Biochemist: The target is human UPF0538 protein C2orf76: MAPGEVTITVRLIRSFEHRNFKPVVYHGVNLDQTVKEFIVFLKQDIPLRTNLPPPFRNYKYDALKIIHQAHKSKTNELVLSLEDDERLLLKEDSTLKAAGIASETEIAFFCEEDYKNYKANPISSW

The starting antibody Fv, with heavy (HC) and light (LC) chains each numbered sequentially, is: VH: QVQLVQSGAEVKKPGASVKVSCKAFGYGVLQSIIHWVRQAPGQGLEWVGWIRLSDGDTNYAQKFQGRVTMTRDTSISTAYMELSRLRSDDTAVYYCARGGLEQVGLAIWGQGTMVTVSS VL: DIQMTQSPSSVSASVGDRVTIACRASESNDDPLNWYQQRPGKAPQLLIYANDKLESGVPSRFSGSGSGTDFTLTINSLQPEDFATYYCQQYHSWHFTFGGGTKLEIK

Backbone model:
């Protein structure tokens, strides 16, 4: 693993409402790349992963957010904190390093439209 | 800025094996999925398979299953395609290619390696 | 495996003409379709990705359209450098599949 490359976990979120997610581990992640470049790589890679169920492989993921453990739910399940977007939602023109990504960081990869809809009504699972 | 540079032309006899290399240069190369695509003289493009450089996972087209092996050496950012039990209809230019930095199509191609199989 | 059928297999045209090339997938799917140009003796070059998006540096006379099973590449006001072979390509169910190609010839 070259200098500046880390291992991170990407949590694919298919549904916030139903807590439908899967982690994928990425080795050799170059922190000097931009968020946009990393998103493009993930879109290239995820459809090709044989160990992912089809619903996770062919979804319209387009946004990344750092998962913040301090907001753990009392339900013993933490999909993604709905707070602190200004700090934790990754901006496409930032490098991963500047966005705060480091070794063993976990980030969520999801559909931004789904996130906005859920954020507007987070108890609409019924 | 991102380049793929392939090894030189090869001439082989039927029954032999060939191993073509593809060295990646530039930004984000270790996070690449390298595709191999061949083109027989006067023919169209034919996908052979891909290898993910980070973990070595592979997927091969059914036609080549059992005869092709793709490997990589991450220390020199190089992918390899080895085709065994060569026959004359394996004569082709073999390209490596990868996805672009800002979109999902195969935007970055090597220059091609001519492999000629003749008795 | 999905099959990609291109038509026509070749077409003759003059500089300034408008040309349309078709690509048909053997089954409908939502996976992106890409178009490549290959000049003689050269590696393919990406022209259109995700059905209708223009790759950086590709002239605006190229456009893509379609979804499901039927896709088209259109070249408006043909230029001398556009005489080449064009391939469609889709990835679906773990496999990359190219169309058979359309050779665009002068005159």
């Amino acid at each position: 693993m070259a200098p500046g490359e880390v291992t991170i976990t990407v949590r694919l979120i298919r549904s916030f409402e139903h807590r439908n997610f899967k982690p994928v581990v990425y080795h050799g992640v170059n922190l000097d790349q931009t968020v946009k470049e990393f998103i493009v790589f993930l879109k290239q890679d995820i459809p090709l992963r044989t160990n992912l169920p089809p619903p996770f492989r062919n979804y319209k993921y387009d946004a990344l957010k750092i998962i913040h453990q301090a907001h753990k739910s009392k339900t013993n399940e933490l999909v993604l904190s709905l707070e602190d977007d200004e700090r934790l939602l990754l901006k496409e023109d930032s490098t991963l390093k500047a966005a705060g990504i480091a070794s063993e960081t976990e980030i969520a990869f999801f559909c931004e439209e789904d996130y906005k809809n859920y954020k507007a009504n987070p108890i609409s699972s019924w | 800025q991102v380049q793929l540079v392939q090894s030189g032309a090869e001439v082989k006899k039927p029954g032999a094996s060939v191993k073509v290399s593809c060295k990646a240069f530039g930004y984000g190369v270790l996070q690449s999925i390298i595709h191999w695509v061949r083109q027989a003289p006067g023919q169209g493009l034919e996908w052979v398979g891909w290898i993910r450089l980070s973990d070595g996972d592979t997927n091969y087209a059914q036609k080549f299953q059992g005869r092709v092996t793709m490997t990589r050496d991450t220390s020199i950012s190089t992918a390899y395609m080895e085709l065994s039990r060569l026959r004359s209809d394996d004569t082709a230019v073999y390209y490596c290619a990868r996805g672009g930095l800002e979109q999902v199509g195969l935007a970055i191609w090597g220059q091609g390696t001519m492999v000629t199989v003749s008795s | 495996d999905i099959q990609m059928t291109q038509s026509p297999s070749s077409v003759s045209a003059s500089v300034g003409d408008r040309v349309t090339i078709a690509c048909r997938a053997s089954e409908s799917n939502d996976d992106p379709l890409n178009w490549y140009q290959q000049r003689p003796g050269k590696a393919p070059q990406l022209l259109i990705y995700a059905n209708d998006k223009l790759e950086s540096g590709v002239p605006s006379r190229f456009s893509g359209s379609g979804s499901g099973t039927d896709f088209t590449l259109t070249i408006n006001s043909l230029q001398p450098e556009d005489f080449a072979t064009y391939y469609c390509q889709q990835y679906h169910s773990w496999h990359f599949t190219f169309g058979g190609g359309t050779k665009l010839e002068i005159k």

Structural biologist: All structures and outcomes here are computed rather than measured, so real binding may differ.

Biochemist: The first design combines HC G28S and LC W94V. The glycine grazes target N30, while the tryptophan lies against target L48, R49, T50 and R57. How does its affinity compare with the start?

Structural biologist: It is predicted to outperform the start, and both replacements carry forward. The serine hydrogen-bonds to target E5, while the valine keeps only L48 and T50. The added bond may help, but neither replacement can be credited separately.

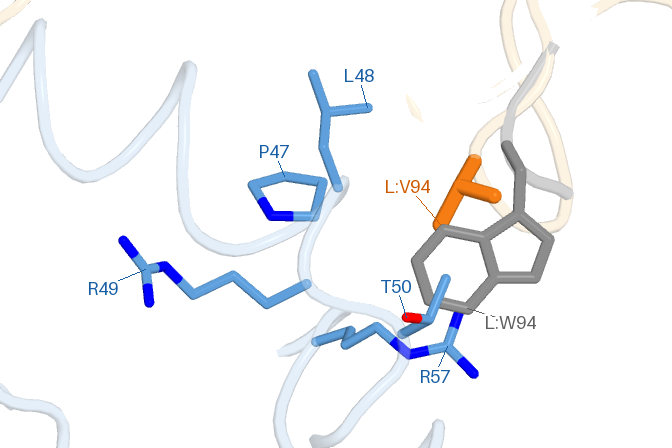
LC W94V near target P47, L48, R49, T50 and R57, with the old side chain gray, the new one orange and target residues blue. Only one of the repeated predictions is pictured each time, with dashes for its possible hydrogen bonds; some don't hold up in repeat predictions, and the text doesn't count them.

Biochemist: HC L30 rests against target G28. Does L30K bind better or worse than the best design so far?

Structural biologist: About the same in the prediction, so leucine stays. The lysine forms a salt bridge with target E5, but HC Q31 loses its hydrogen bond to the target N30 backbone, possibly cancelling the gain.

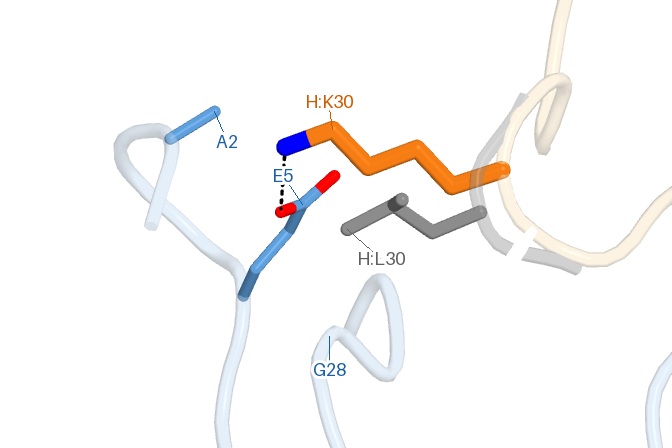
HC L30K with target A2, E5 and G28.

Biochemist: HC L101 only brushes target E37 and V40. Which way does binding move with L101H?

Structural biologist: Sharply downward, by prediction, so we keep leucine. The complex cannot be placed reliably, leaving no contacts to interpret. A rigid, polar ring may fit poorly beside this target helix.

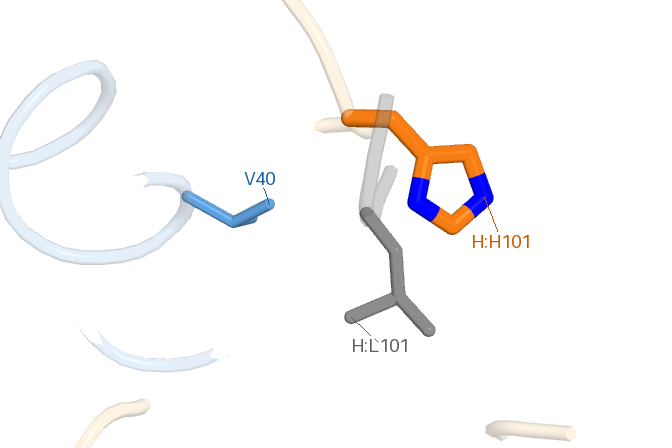
HC L101H near target V40, with the old binder overlaid on the new pose.

Biochemist: HC Q103 hydrogen-bonds through its backbone to target Q44. Is Q103Y a downgrade?

Structural biologist: Yes, a large predicted downgrade, and it is dropped. No dependable binding arrangement emerges. Perhaps the bulky ring disturbs the loop shape that presents the backbone to Q44.

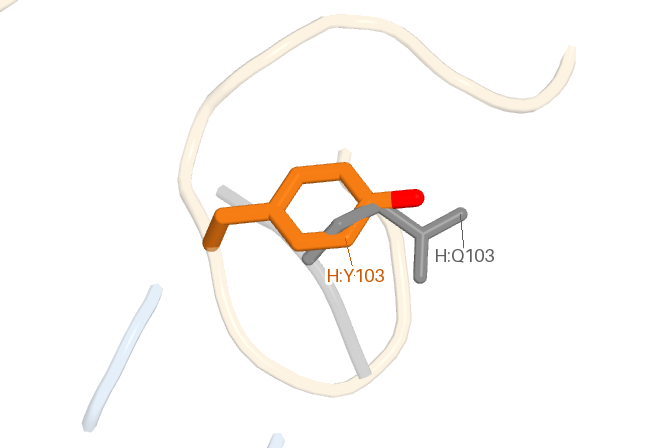
HC Q103Y, with the old binder overlaid on the new pose and no target residue near enough to draw.

Biochemist: With that same glutamine and its backbone bond as the reference, does HC Q103S make a stronger or weaker binder?

Structural biologist: A stronger one in the model, and it becomes the best design so far. The backbone bond to target Q44 survives, and HC E102 now nestles against target K36. Since that bond needs no long side chain, a small one may let the loop settle more comfortably.

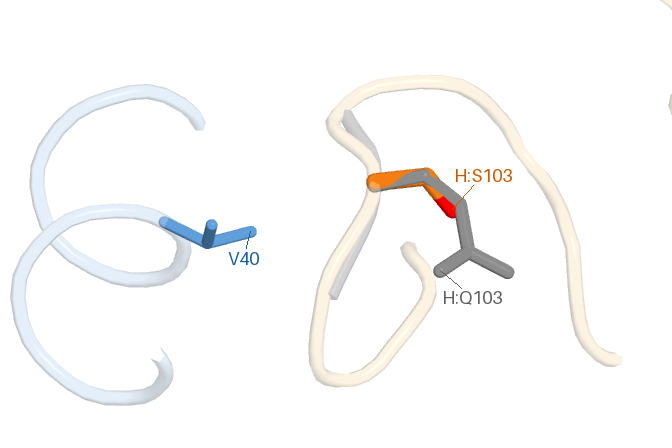
HC Q103S near target V40.

Biochemist: HC G99 makes only glancing contact with target Q44. Does G99S tighten or loosen the complex?

Structural biologist: It greatly loosens the modelled complex, so glycine stays. The serine presses against Q44 and hydrogen-bonds to it, and the HC V104 backbone gains a bond there too, but HC G100 loses its own. The side chain probably rearranges a closely fitted loop, at a cost the new bonds cannot repay.

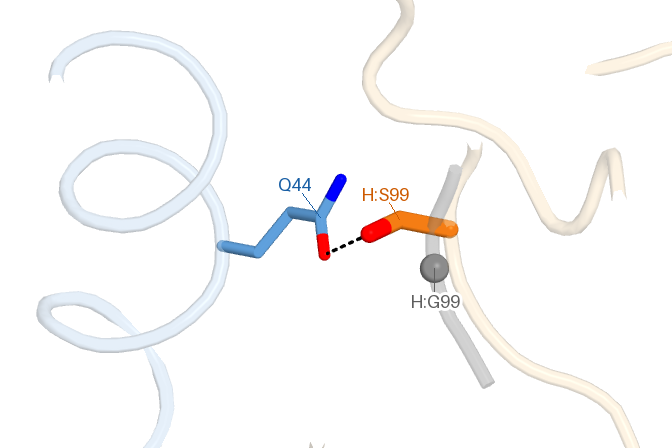
HC G99S with target Q44.

Biochemist: HC G100 has that backbone bond to target Q44. How does G100L compare with the best design so far?

Structural biologist: Its predicted affinity falls far short, and it is set aside. Its placement is too uncertain to assign contacts. Glycine takes little room and permits unusual backbone angles, and either property could matter here.

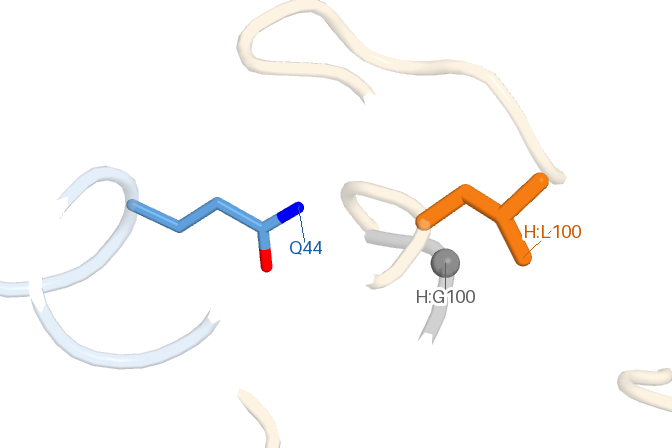
HC G100L with target Q44.

Biochemist: LC Y91 sits against target P47. If I order Y91R, should I expect better or worse binding?

Structural biologist: Slightly better is the prediction, and it carries forward. Arginine also lies against P47, plausibly using the hydrocarbon part of its side chain. No new salt bridge appears, and the contacts do not explain the small gain.

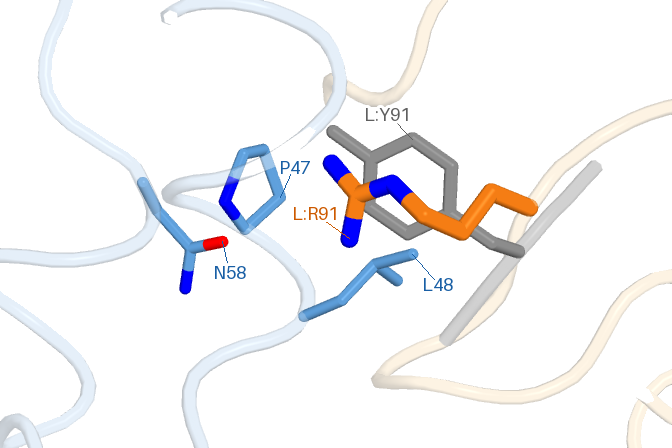
LC Y91R with target P47, L48 and N58.

Biochemist: HC S28 now hydrogen-bonds to target N30. HC E102 forms a salt bridge with target K36 but lies near the similarly charged E37. Which way does binding move with S28N and E102T together?

Structural biologist: There is no clear predicted shift, so neither is kept. The asparagine only skims target N30 and Q33, while the threonine touches K36 without a salt bridge. Removing the charge gives up repulsion as well as attraction, which may balance out, though the pairing obscures each replacement's effect.

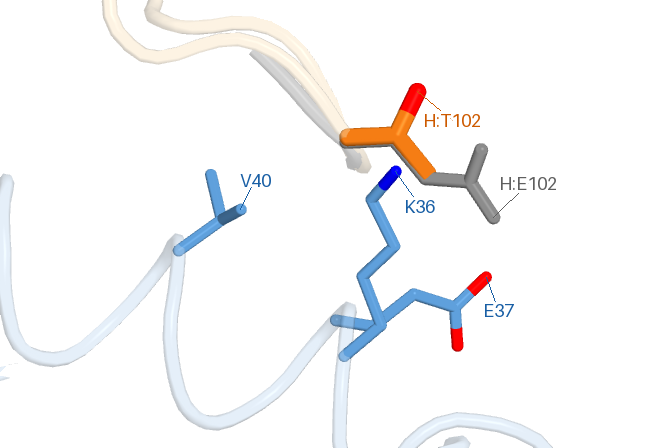
HC E102T with target K36, E37 and V40.

Biochemist: LC V94 currently leans on target L48. Would V94Y be a downgrade?

Structural biologist: No, essentially a lateral move in the model, and valine stays. Tyrosine reaches target L48, T50 and R57 and hydrogen-bonds to R57, while HC V104 loses contact with target Q44. The extra reach of an aromatic ring seems to bring no net benefit.

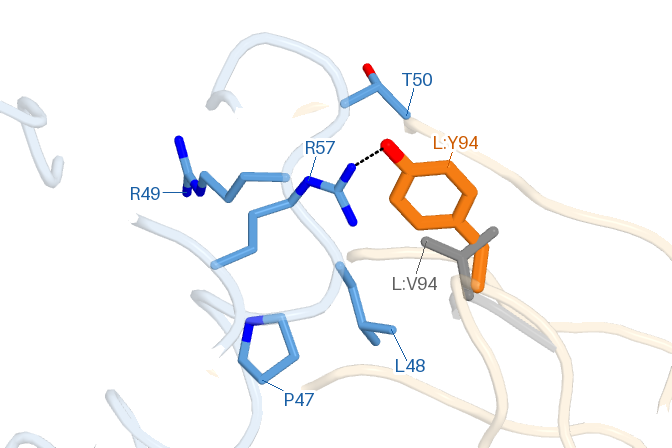
LC V94Y with target P47, L48, R49, T50 and R57.

Biochemist: HC I33 contacts target D45 and L48. Is I33V a stronger binder or a weaker one?

Structural biologist: Neither; it is expected to bind equivalently, so isoleucine remains. The shorter valine lets go of D45, and some contacts elsewhere lapse. It still meets L48, which may be the hydrophobic contact that matters at this position.

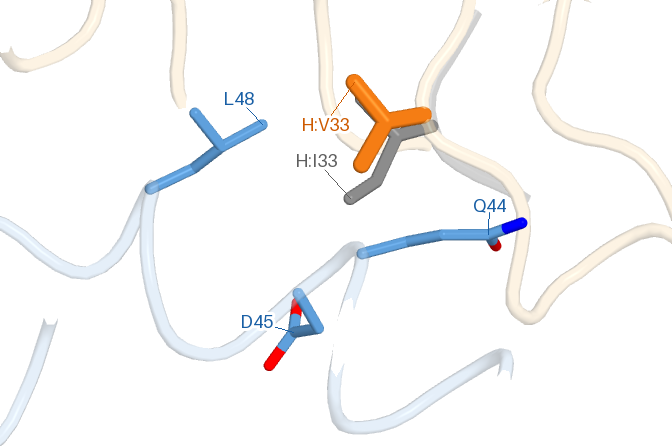
HC I33V with target Q44, D45 and L48.

Biochemist: HC E102K reverses the charge that pairs with target K36 and sits near target E37. Does it tighten or loosen the complex?

Structural biologist: Neither; computed binding is about unchanged, and glutamate stays. The lysine loses the K36 salt bridge and only grazes target E37 and V40. That suggests the bridge contributes little overall, perhaps because repulsion from E37 offsets it.

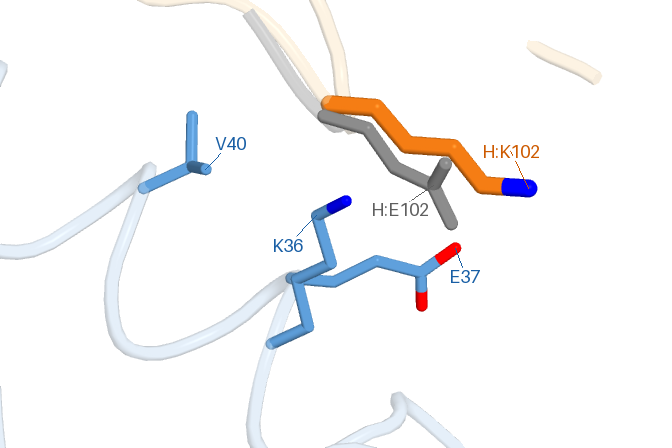
HC E102K with target K36, E37 and V40.

Biochemist: LC F96 rests on target L48. How does F96Y compare in affinity?

Structural biologist: It is predicted to match the best design so far closely, and is not adopted. With its added hydroxyl, the ring scarcely meets L48. LC R91 picks up contact with that leucine, and the HC gains contacts with target M1 and A2, which may compensate.

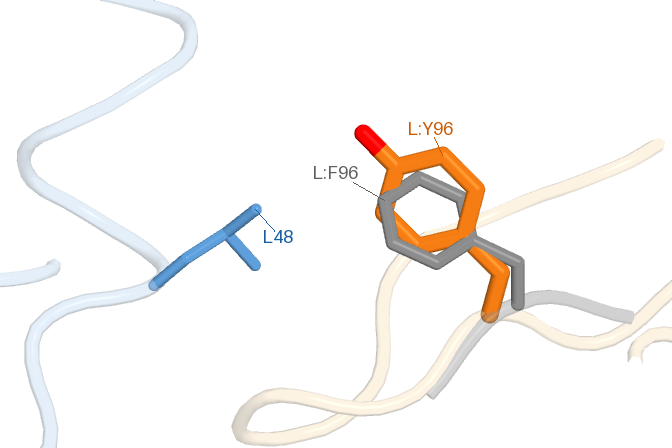
LC F96Y with target L48.

Biochemist: HC Q31 hydrogen-bonds to target Q33 and the N30 backbone and lies against F41, while HC L101 now rests on target E37. Is binding better or worse with Q31K plus L101P?

Structural biologist: About the same, as modelled, so neither carries forward. The lysine keeps F41 and bonds to the target G28 backbone instead, while the proline only brushes E37 and V40. HC Y27 shifts its hydrogen bond from target E37 to N30. This looks like an even exchange of contacts, though the individual effects are unresolved.

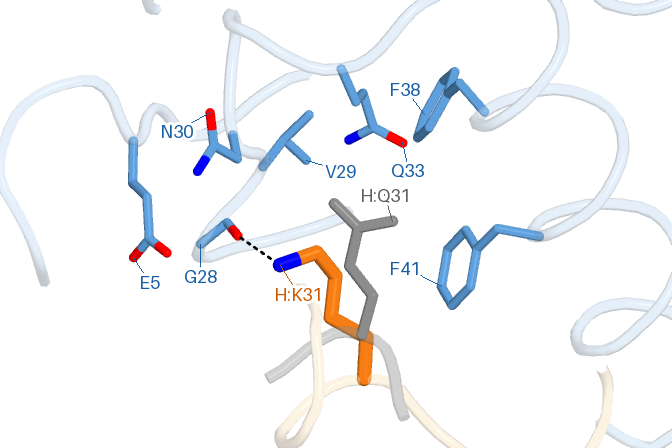
HC Q31K with target G28, N30, Q33, F41 and neighbouring residues.

Biochemist: Which design comes out best overall?

Structural biologist: The one carrying HC G28S and Q103S with LC Y91R and W94V. It is predicted to bind far better than the start, with a confidently modelled interface. Its sequence is: VH: QVQLVQSGAEVKKPGASVKVSCKAFGYSVLQSIIHWVRQAPGQGLEWVGWIRLSDGDTNYAQKFQGRVTMTRDTSISTAYMELSRLRSDDTAVYYCARGGLESVGLAIWGQGTMVTVSS VL: DIQMTQSPSSVSASVGDRVTIACRASESNDDPLNWYQQRPGKAPQLLIYANDKLESGVPSRFSGSGSGTDFTLTINSLQPEDFATYYCQQRHSVHFTFGGGTKLEIK

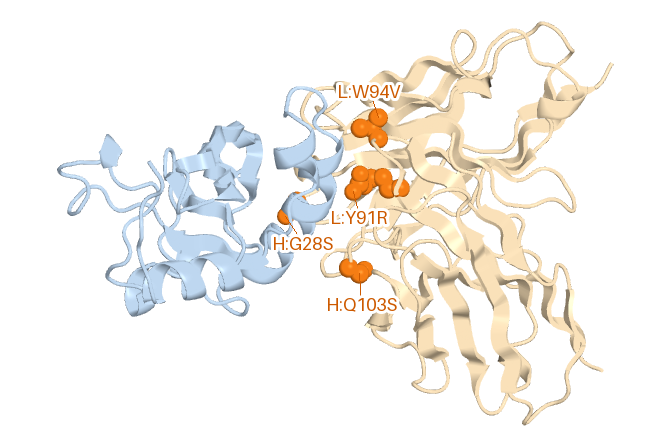
The whole final complex, with the target pale blue, the binder pale orange and side chains that differ from the start as orange spheres.

Biochemist: What does this target want from a binder?

Structural biologist: The predictions favor a third HC binding loop whose backbone meets target Q44 at HC positions 100 and 103, with glycines at 99 and 100 and a small serine at 103. They favor hydrophobic side chains around target L48, supplied by HC I33 and W50 and LC V94 and F96, with LC R91 slightly preferred to tyrosine against target P47.

Polar contacts complete the modelled interface: HC S28 and Q31 bond to target N30, HC Y27 to target E37, and HC R52 forms a salt bridge with target D45. HC Y27, W50 and R52 are never varied, so their importance is inferred from contacts alone.

The charge at HC 102 appears flexible, and an extra salt bridge from HC 30 or hydrogen bond from LC 94 brings no clear predicted gain. What the predictions argue against is enlarging HC G99 or G100, or placing histidine at HC 101 or tyrosine at HC 103.